Biochemist: The target is a NUMOD4 motif-containing HNH endonuclease from Bacillaceae.

Target sequence: MEEVWRDIEYYVDLYQVSNLGNVKSLKKQVPVSINGRLRTYPERMLAQEWIKGYKRVNLYKNGKLKKNLVHRLVAKAFVDGCEKDLHVNHINGIPHDNRASNLEWVTIKQNAIHKTTILNKKPRGIYKTEGKWRSEIVFNQKKFGLGTYESKADAYKAYYEKHMSLRGVEPWNLNEFPTH

Starting minibinder sequence: QEEAIEALLAALEELEEPLDPDEFAFLSFYLIAKARGEESDDDEDAEPFTPEILAEFKSDIPPDIMQQAVEIIQ

The predicted pose of the binder on its target:
Amino acid sequence: MEEVWRDIEYYVDLYQVSNLGNVKSLKKQVPVSINGRLRTYPERMLAQEWIKGYKRVNLYKNGKLKKNLVHRLVAKAFVDGCEKDLHVNHINGIPHDNRASNLEWVTIKQNAIHKTTILNKKPRGIYKTEGKWRSEIVFNQKKFGLGTYESKADAYKAYYEKHMSLRGVEPWNLNEFPTH
Amino acid sequence: QEEAIEALLAALEELEEPLDPDEFAFLSFYLIAKARGEESDDDEDAEPFTPEILAEFKSDIPPDIMQQAVEIIQ
């Protein structure tokens, strides 16, 4: 995936965020004296803080500091469907994986359901049906039936491959749901 | 007030371990706005600048310079 940078709303000309979850401070001129003398700072990548498994950055504007969760910056810049009261969900369940392809806008209810599915170790889209395993995926409000398989592993593999084809990101933590 | 602000800015520039550029920019714009009487309290979403914010900086500010900054901010 090629890295793409976009302005952060409210911080145009100050900061940008990438589709890979990086944040940079743009080149800026900073006054170093009341007489108006300026010093130029080059653009630079911002270090990100850990906060309860998530990533956070400090953004500064007009003498004010605001602490921003990186996943929200990425989602607002790159992920369609931003609406009032929506939350950002990490599709693969890894809260510091802030690639835009791993983020989606969800309601509080949808977010809670996804977290419960991960905690119960029941991957989305895989169903046991009369001794076999059915695989299906919903993408852009369309349902794709991926087949019914004799083994759970084959159903997982089918889901994984289609999800990678549609989104370019793994559907879950592979350490918890291996496809082999 | 202006003299104290100018002295603080000069001291910050001369540090052997410079401040993080965003932290310095933040402090510099605040101090210069203060020197010019341009402060505003009417931004409801912004946190007011307090000495406690300096304690949250990643940069290590020497105690004597920290005291200068605190005296100007209050």

Structural biologist: The structures are computed rather than measured, so every effect on binding is a prediction.

Biochemist: The first mutant changes binder Ile32, which rests against target Pro31 and Ser33, to Glu. Is it a better binder than the starting design, our template?

Structural biologist: No, it is predicted to be poorer, and it has no reliable bound position. A charged group probably suits the nonpolar ring of target Pro31 badly.

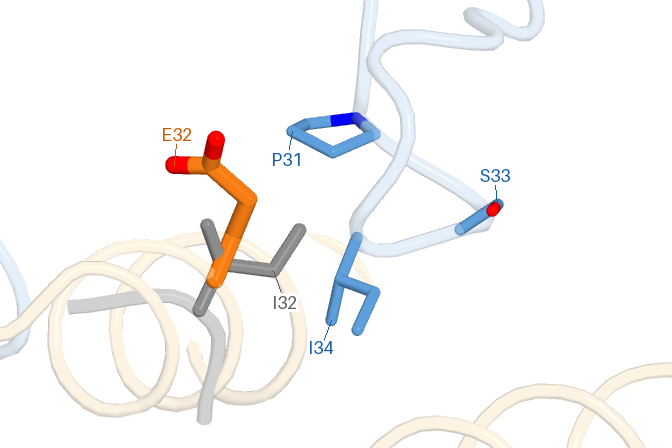
Binder Ile32 to Glu, with the old side chain gray, the new one orange, and target Pro31, Ser33 and Ile34 blue. In every panel, a dashed line is a polar contact in that particular model; a bond that most other predictions lack is treated as absent in the text.

Biochemist: Binder Phe49, in a loop, grazes target Gly63. Does Phe49 to Leu improve or spoil binding?

Structural biologist: It improves predicted binding, so this becomes the template. Leucine also just grazes that glycine, but binder Ile32 now reaches target Ile34, and binder Asp45 forms a salt bridge with target Lys66. The local contact doesn't explain the gain; perhaps the loop settles differently.

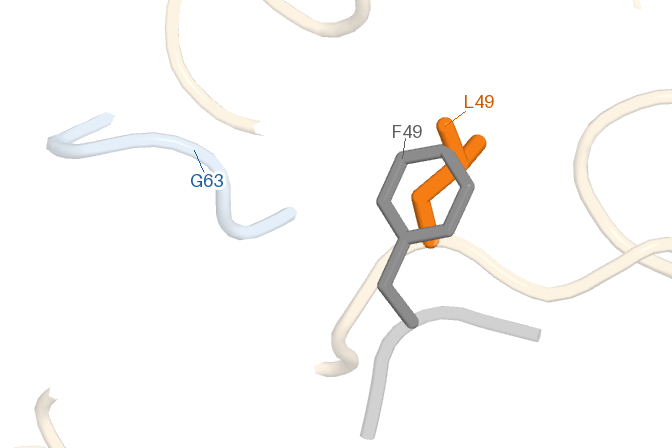
Binder Phe49 to Leu, beside target Gly63.

Biochemist: How does Asp45 to His, which replaces that salt-bridge partner of target Lys66, change affinity?

Structural biologist: It probably leaves it unchanged in the model, and the template stays. Histidine only brushes target Leu65 and Lys66, so the salt bridge seems dispensable.

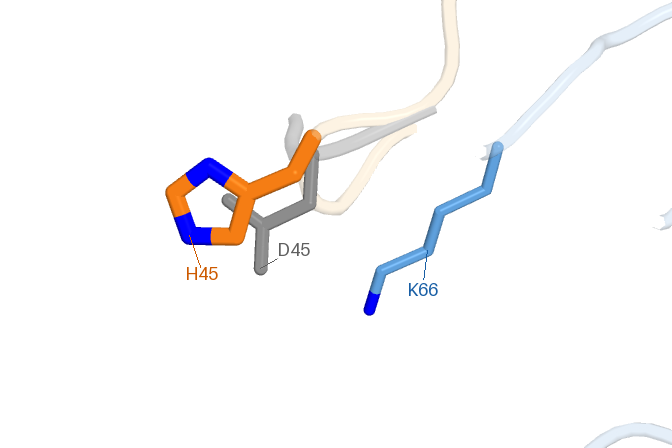
Binder Asp45 to His, beside target Lys66.

Biochemist: In the binder's first helix, Glu6 hydrogen-bonds to target Ser33 and the Ile34 backbone, while Leu9 lies against target Val32 and Ser33. With Glu6 to Lys and Leu9 to Gln, does it bind less or more avidly?

Structural biologist: Far less avidly, by prediction, with no convincing complex. Reversing a charge near a basic target loop could hurt, as could losing a hydrophobic contact, but the effects can't be separated.

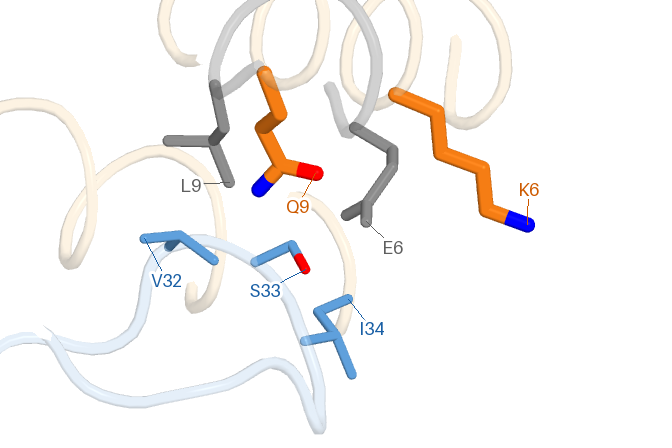
Binder Glu6 to Lys and Leu9 to Gln, with target Val32, Ser33 and Ile34.

Biochemist: In the binder's second helix, Phe24 covers target Val30, Val32 and Tyr41, and Phe29 meets target Pro31. Would Phe24 to Ser with Phe29 to Leu hurt binding?

Structural biologist: Yes, the pair is predicted to hurt badly, leaving the binder's placement uncertain. Serine is too small and polar to cover that hydrophobic patch, a plausible cause, though the leucine may contribute.

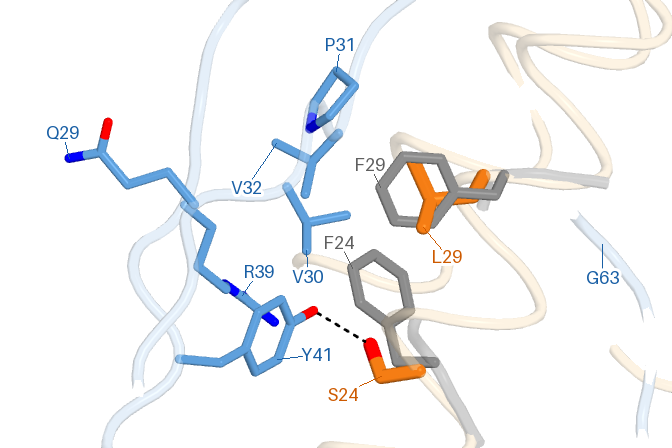
Binder Phe24 to Ser and Phe29 to Leu, with target Val30, Pro31, Val32 and Tyr41.

Biochemist: Binder Ile32 sits against target Pro31 and Ile34 in this template. Is binding diminished in the Ile32 to Phe mutant?

Structural biologist: Yes, computed binding is greatly diminished, and no dependable arrangement emerges. Being hydrophobic is apparently not enough here, and the ring may be too bulky.

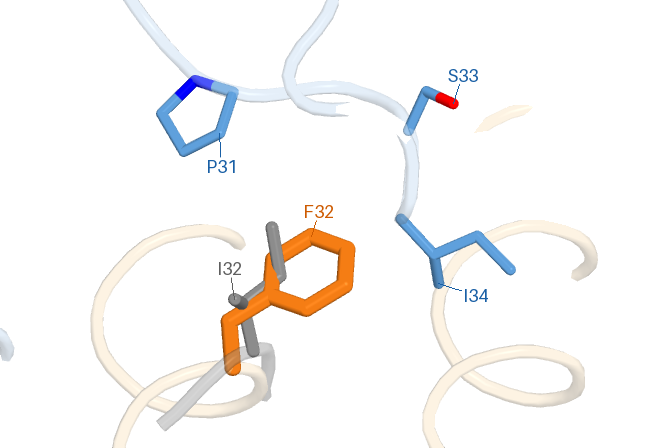
Binder Ile32 to Phe, with target Pro31, Ser33 and Ile34.

Biochemist: Ala46, in the binder's long loop, leans on target Lys64. Is the Ala46 to Gly mutant a better binder than the template?

Structural biologist: Yes, it is predicted to be better and becomes the template. Glycine only skims target Lys64, Leu65 and Lys66, but binder Asp41 gains a backbone hydrogen bond with target Lys64, and binder Glu44 hydrogen-bonds to target Tyr10 and Asn62. Glycine's backbone freedom may let those neighbours approach.

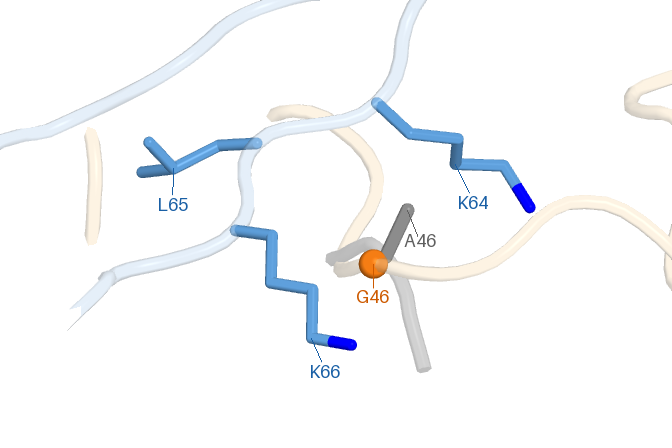
Binder Ala46 to Gly, with target Lys64, Leu65 and Lys66.

Biochemist: Binder Asp22, early in the second helix, forms salt bridges with target Lys28 and Arg44, hydrogen-bonds to target Tyr15 and touches target Tyr60. Does Asp22 to Phe improve or spoil binding?

Structural biologist: It is expected to spoil it severely, with no trustworthy docking. A bulky, uncharged ring can replace neither the salt bridges nor the hydrogen bond, which probably explains the loss.

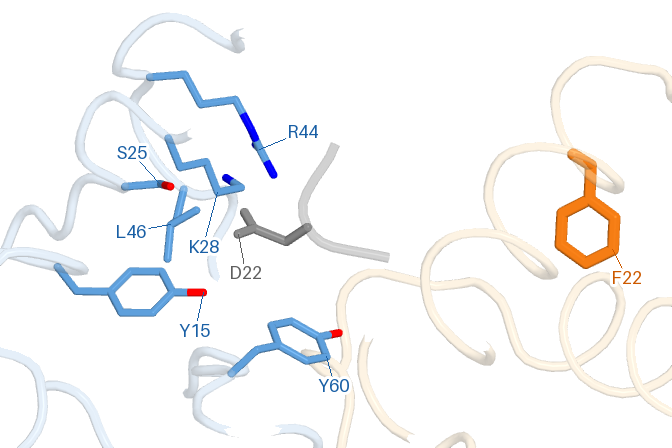
Binder Asp22 to Phe, laid onto the template's pose, with target Tyr15, Lys28, Arg44 and Tyr60.

Biochemist: How does Asp22 to Pro, at that same cluster of basic residues and tyrosines, change affinity?

Structural biologist: It lowers predicted affinity sharply, again without a well-defined complex. Proline is often tolerated in a helix's first turn, so the likelier problem is the missing carboxylate, as with phenylalanine.

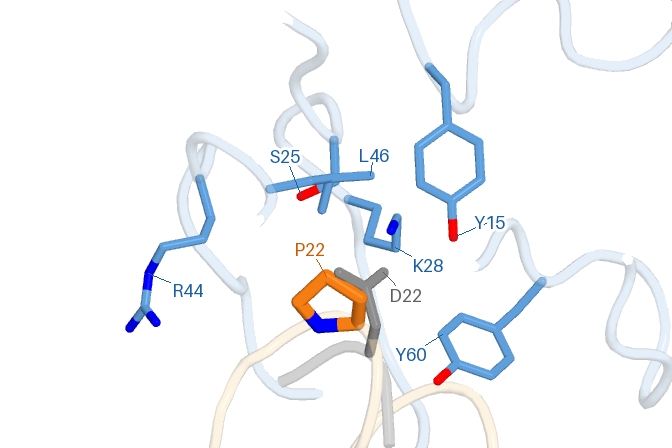
Binder Asp22 to Pro, with target Tyr15, Lys28, Arg44 and Tyr60.

Biochemist: Binder Ser28, in the second helix, hydrogen-bonds to the backbone of target Pro31, and binder Ser40, in the loop, grazes target Lys64. With Ser28 to Ala and Ser40 to Pro, is binding less or more avid?

Structural biologist: More avid in the prediction, so both edits enter the template. The alanine only brushes target Pro31, and the proline has no consistent contact. Binder Phe29 shifts from target Pro31 to Asn62 and Gly63, while binder Leu9 leaves target Val32. Alanine may steady the helix and proline the loop, but neither can be credited alone.

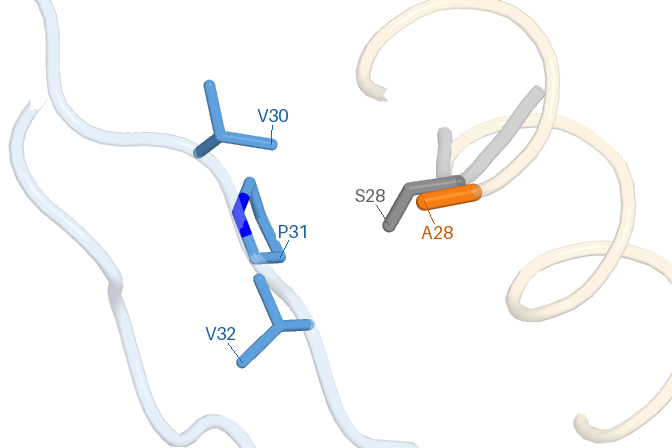
Binder Ser28 to Ala, with target Val30, Pro31 and Val32.

Biochemist: Binder Glu6 still hydrogen-bonds to target Ser33 and Ile34, and binder Leu49 just reaches target Gly63. Would Glu6 to Thr with Leu49 to Ile hurt binding?

Structural biologist: No, the prediction shows no real effect, and the template stays. Threonine lightly touches target Ile34, and isoleucine keeps the faint glycine contact. The glutamate's hydrogen bonds seem dispensable, unless the two edits offset each other.

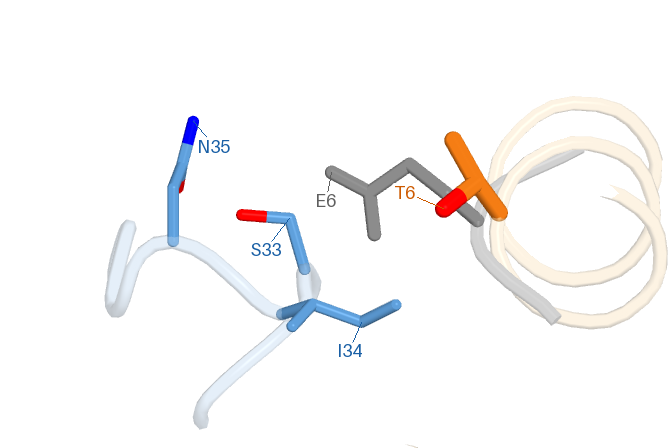
Binder Glu6 to Thr, with target Ser33, Ile34 and Asn35.

Biochemist: Binder Ala35, in the second helix, touches target Ile34, as binder Glu6 does. Is binding diminished by Glu6 to Leu with Ala35 to Pro?

Structural biologist: Yes, modelled binding is greatly diminished, and the binder can't be placed reliably. Proline late in a helix tends to disrupt it, making that edit the stronger suspect, though it isn't tested alone.

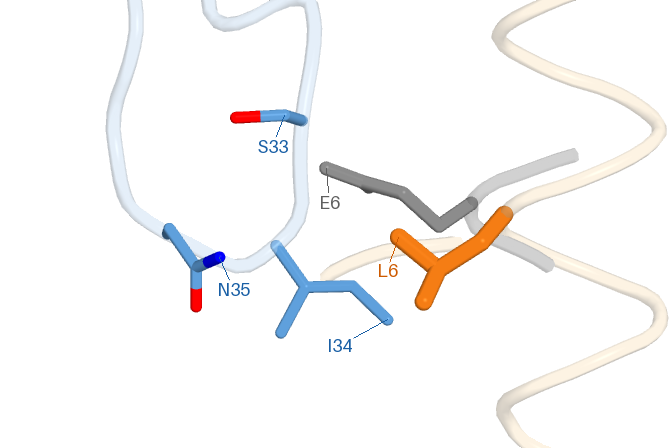
Binder Glu6 to Leu, with target Ser33, Ile34 and Asn35.

Biochemist: Binder Ala28 makes only slight contact with target Pro31. Is the Ala28 to Ile mutant a better binder than the template?

Structural biologist: No, it is predicted to be poorer. Isoleucine meets target Val32 and binder Leu9 reaches target Ile34, but binder Ile5 loses target Ile34 and binder Glu6 loses target Ser33. The extra bulk may shift that target loop against the binder's first helix.

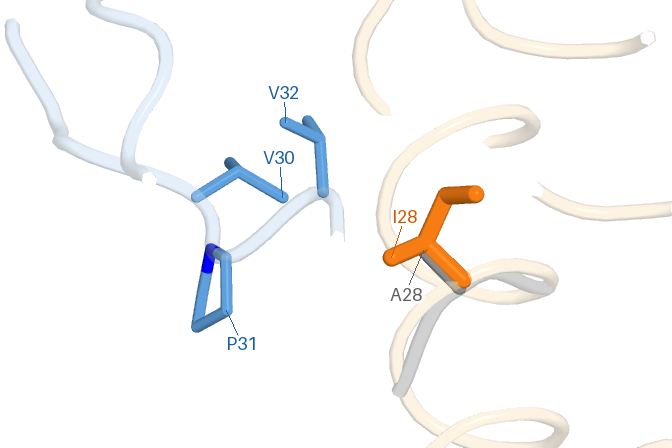
Binder Ala28 to Ile, with target Val30, Pro31 and Val32.

Biochemist: Binder Ile32 now nestles against target Pro31, Ser33 and Ile34. Does Ile32 to Val improve or spoil binding?

Structural biologist: It spoils predicted binding. Of those partners, valine keeps only the proline. Binder Phe29 moves from target Asn62 and Gly63 to Val30 and Pro31, binder Leu9 regains target Val32, and binder Asp22 loses its packing against target Tyr15. With glutamate and phenylalanine also worse, the site seems to need both isoleucine's shape and its nonpolar character.

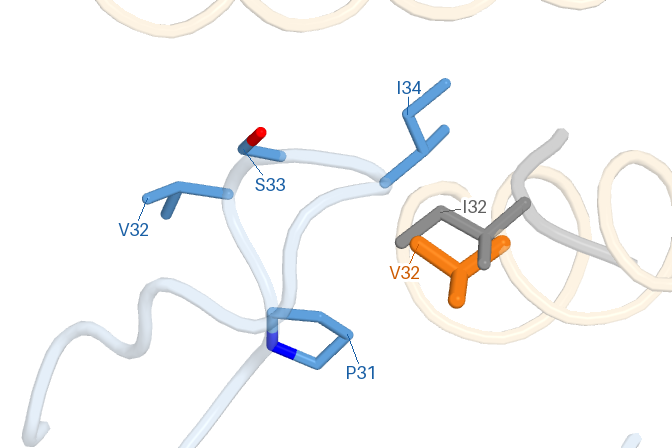
Binder Ile32 to Val, with target Pro31, Val32, Ser33 and Ile34.

Biochemist: Binder Arg36, late in the second helix, hydrogen-bonds to the backbone of target Ile34, and binder Pro48, in the loop, rests on target Lys64. How does Arg36 to Gly with Pro48 to Asp change affinity?

Structural biologist: It lowers computed affinity greatly, although the aspartate adds a salt bridge to that lysine. Glycine makes no lasting contact, binder Glu6 loses its hydrogen bond to target Ser33, and binder Phe29 and Ile32 lose target Gly63 and Ser33, respectively. Removing arginine may loosen the hold on the target loop, though removing proline could also matter.

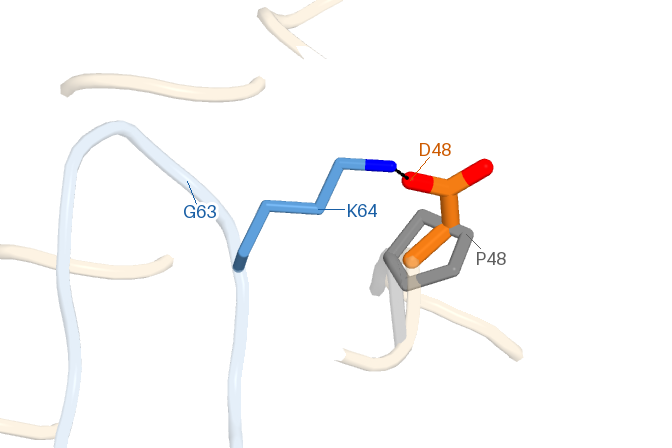
Binder Pro48 to Asp, with target Gly63 and Lys64.

Biochemist: Binder Glu13, in the first helix, touches target Val32 and pairs with target Arg37 and Arg39. Binder Phe26, in the second, lies against target Tyr60, Gly63, Lys64 and Leu65. With Glu13 to Met and Phe26 to Leu, is binding less or more avid?

Structural biologist: Less avid, by prediction. Methionine touches target Val32 and Arg39 without the salt bridges, leucine no longer reaches target Leu65, and binder Pro48 loses target Lys64. Lost charge pairing, reduced packing or both could be responsible.

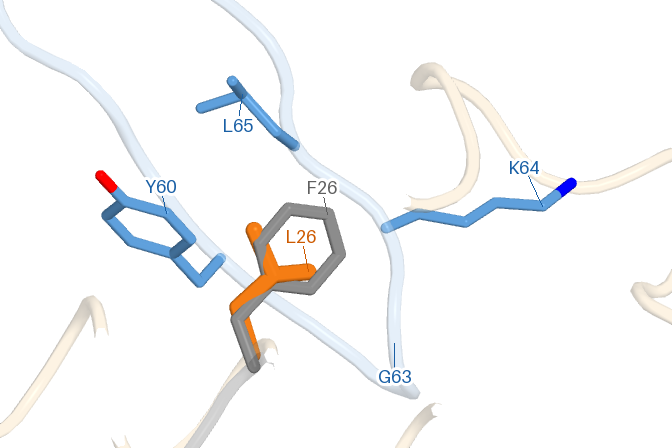
Binder Phe26 to Leu, with target Tyr60, Gly63, Lys64 and Leu65.

Biochemist: Would Arg36 to Ile alone, replacing the binder side chain that hydrogen-bonds to the backbone of target Ile34, hurt binding?

Structural biologist: Yes, it is predicted to hurt badly, leaving no credible bound structure. Neither isoleucine nor glycine offers a side-chain hydrogen bond, and both favor helices less than arginine, so either property may matter.

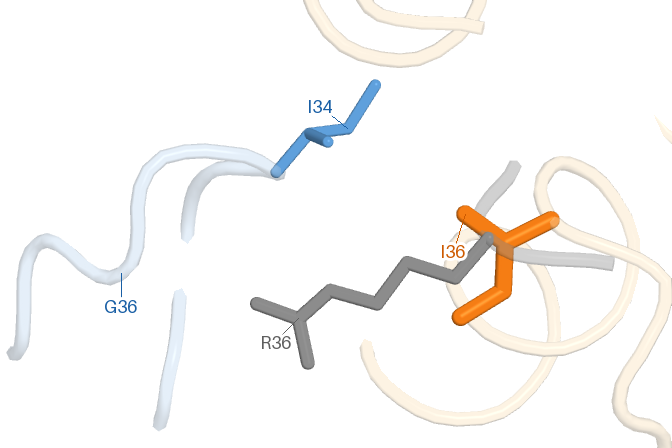
Binder Arg36 to Ile, laid onto the template's pose, with target Ile34 and Gly36.

Biochemist: Which design is best overall?

Structural biologist: The one carrying Ser28 to Ala, Ser40 to Pro, Ala46 to Gly and Phe49 to Leu. It is predicted to bind far better than the start, with a confidently modelled interface.

Final sequence: QEEAIEALLAALEELEEPLDPDEFAFLAFYLIAKARGEEPDDDEDGEPLTPEILAEFKSDIPPDIMQQAVEIIQ

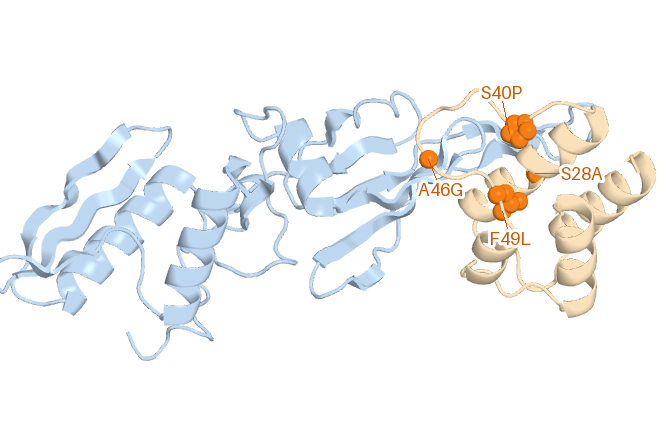
The final complex, with the target pale blue, the binder pale orange and the side chains that differ from the start as orange spheres.

Biochemist: What does this target want from a binder?

Structural biologist: The predictions favor an interface carried by the binder's second helix. Single edits support acidic Asp22 facing target Lys28 and Arg44, aliphatic Ile32 against target Pro31 and Ile34, and Arg36 donating a hydrogen bond to the target backbone. Paired edits suggest, less firmly, keeping binder Phe24 and Phe26 aromatic for the patches around target Val30 and Tyr60, and binder Glu13 acidic beside target Arg37 and Arg39.

They also favor a small residue at binder position 28, and Gly46 and Leu49 in the binder's loop, where the gains seem indirect. They argue against removing the charge at binder position 22, changing size or polarity at 32, replacing the arginine at 36 with a nonpolar residue and, probably, putting proline late in that helix.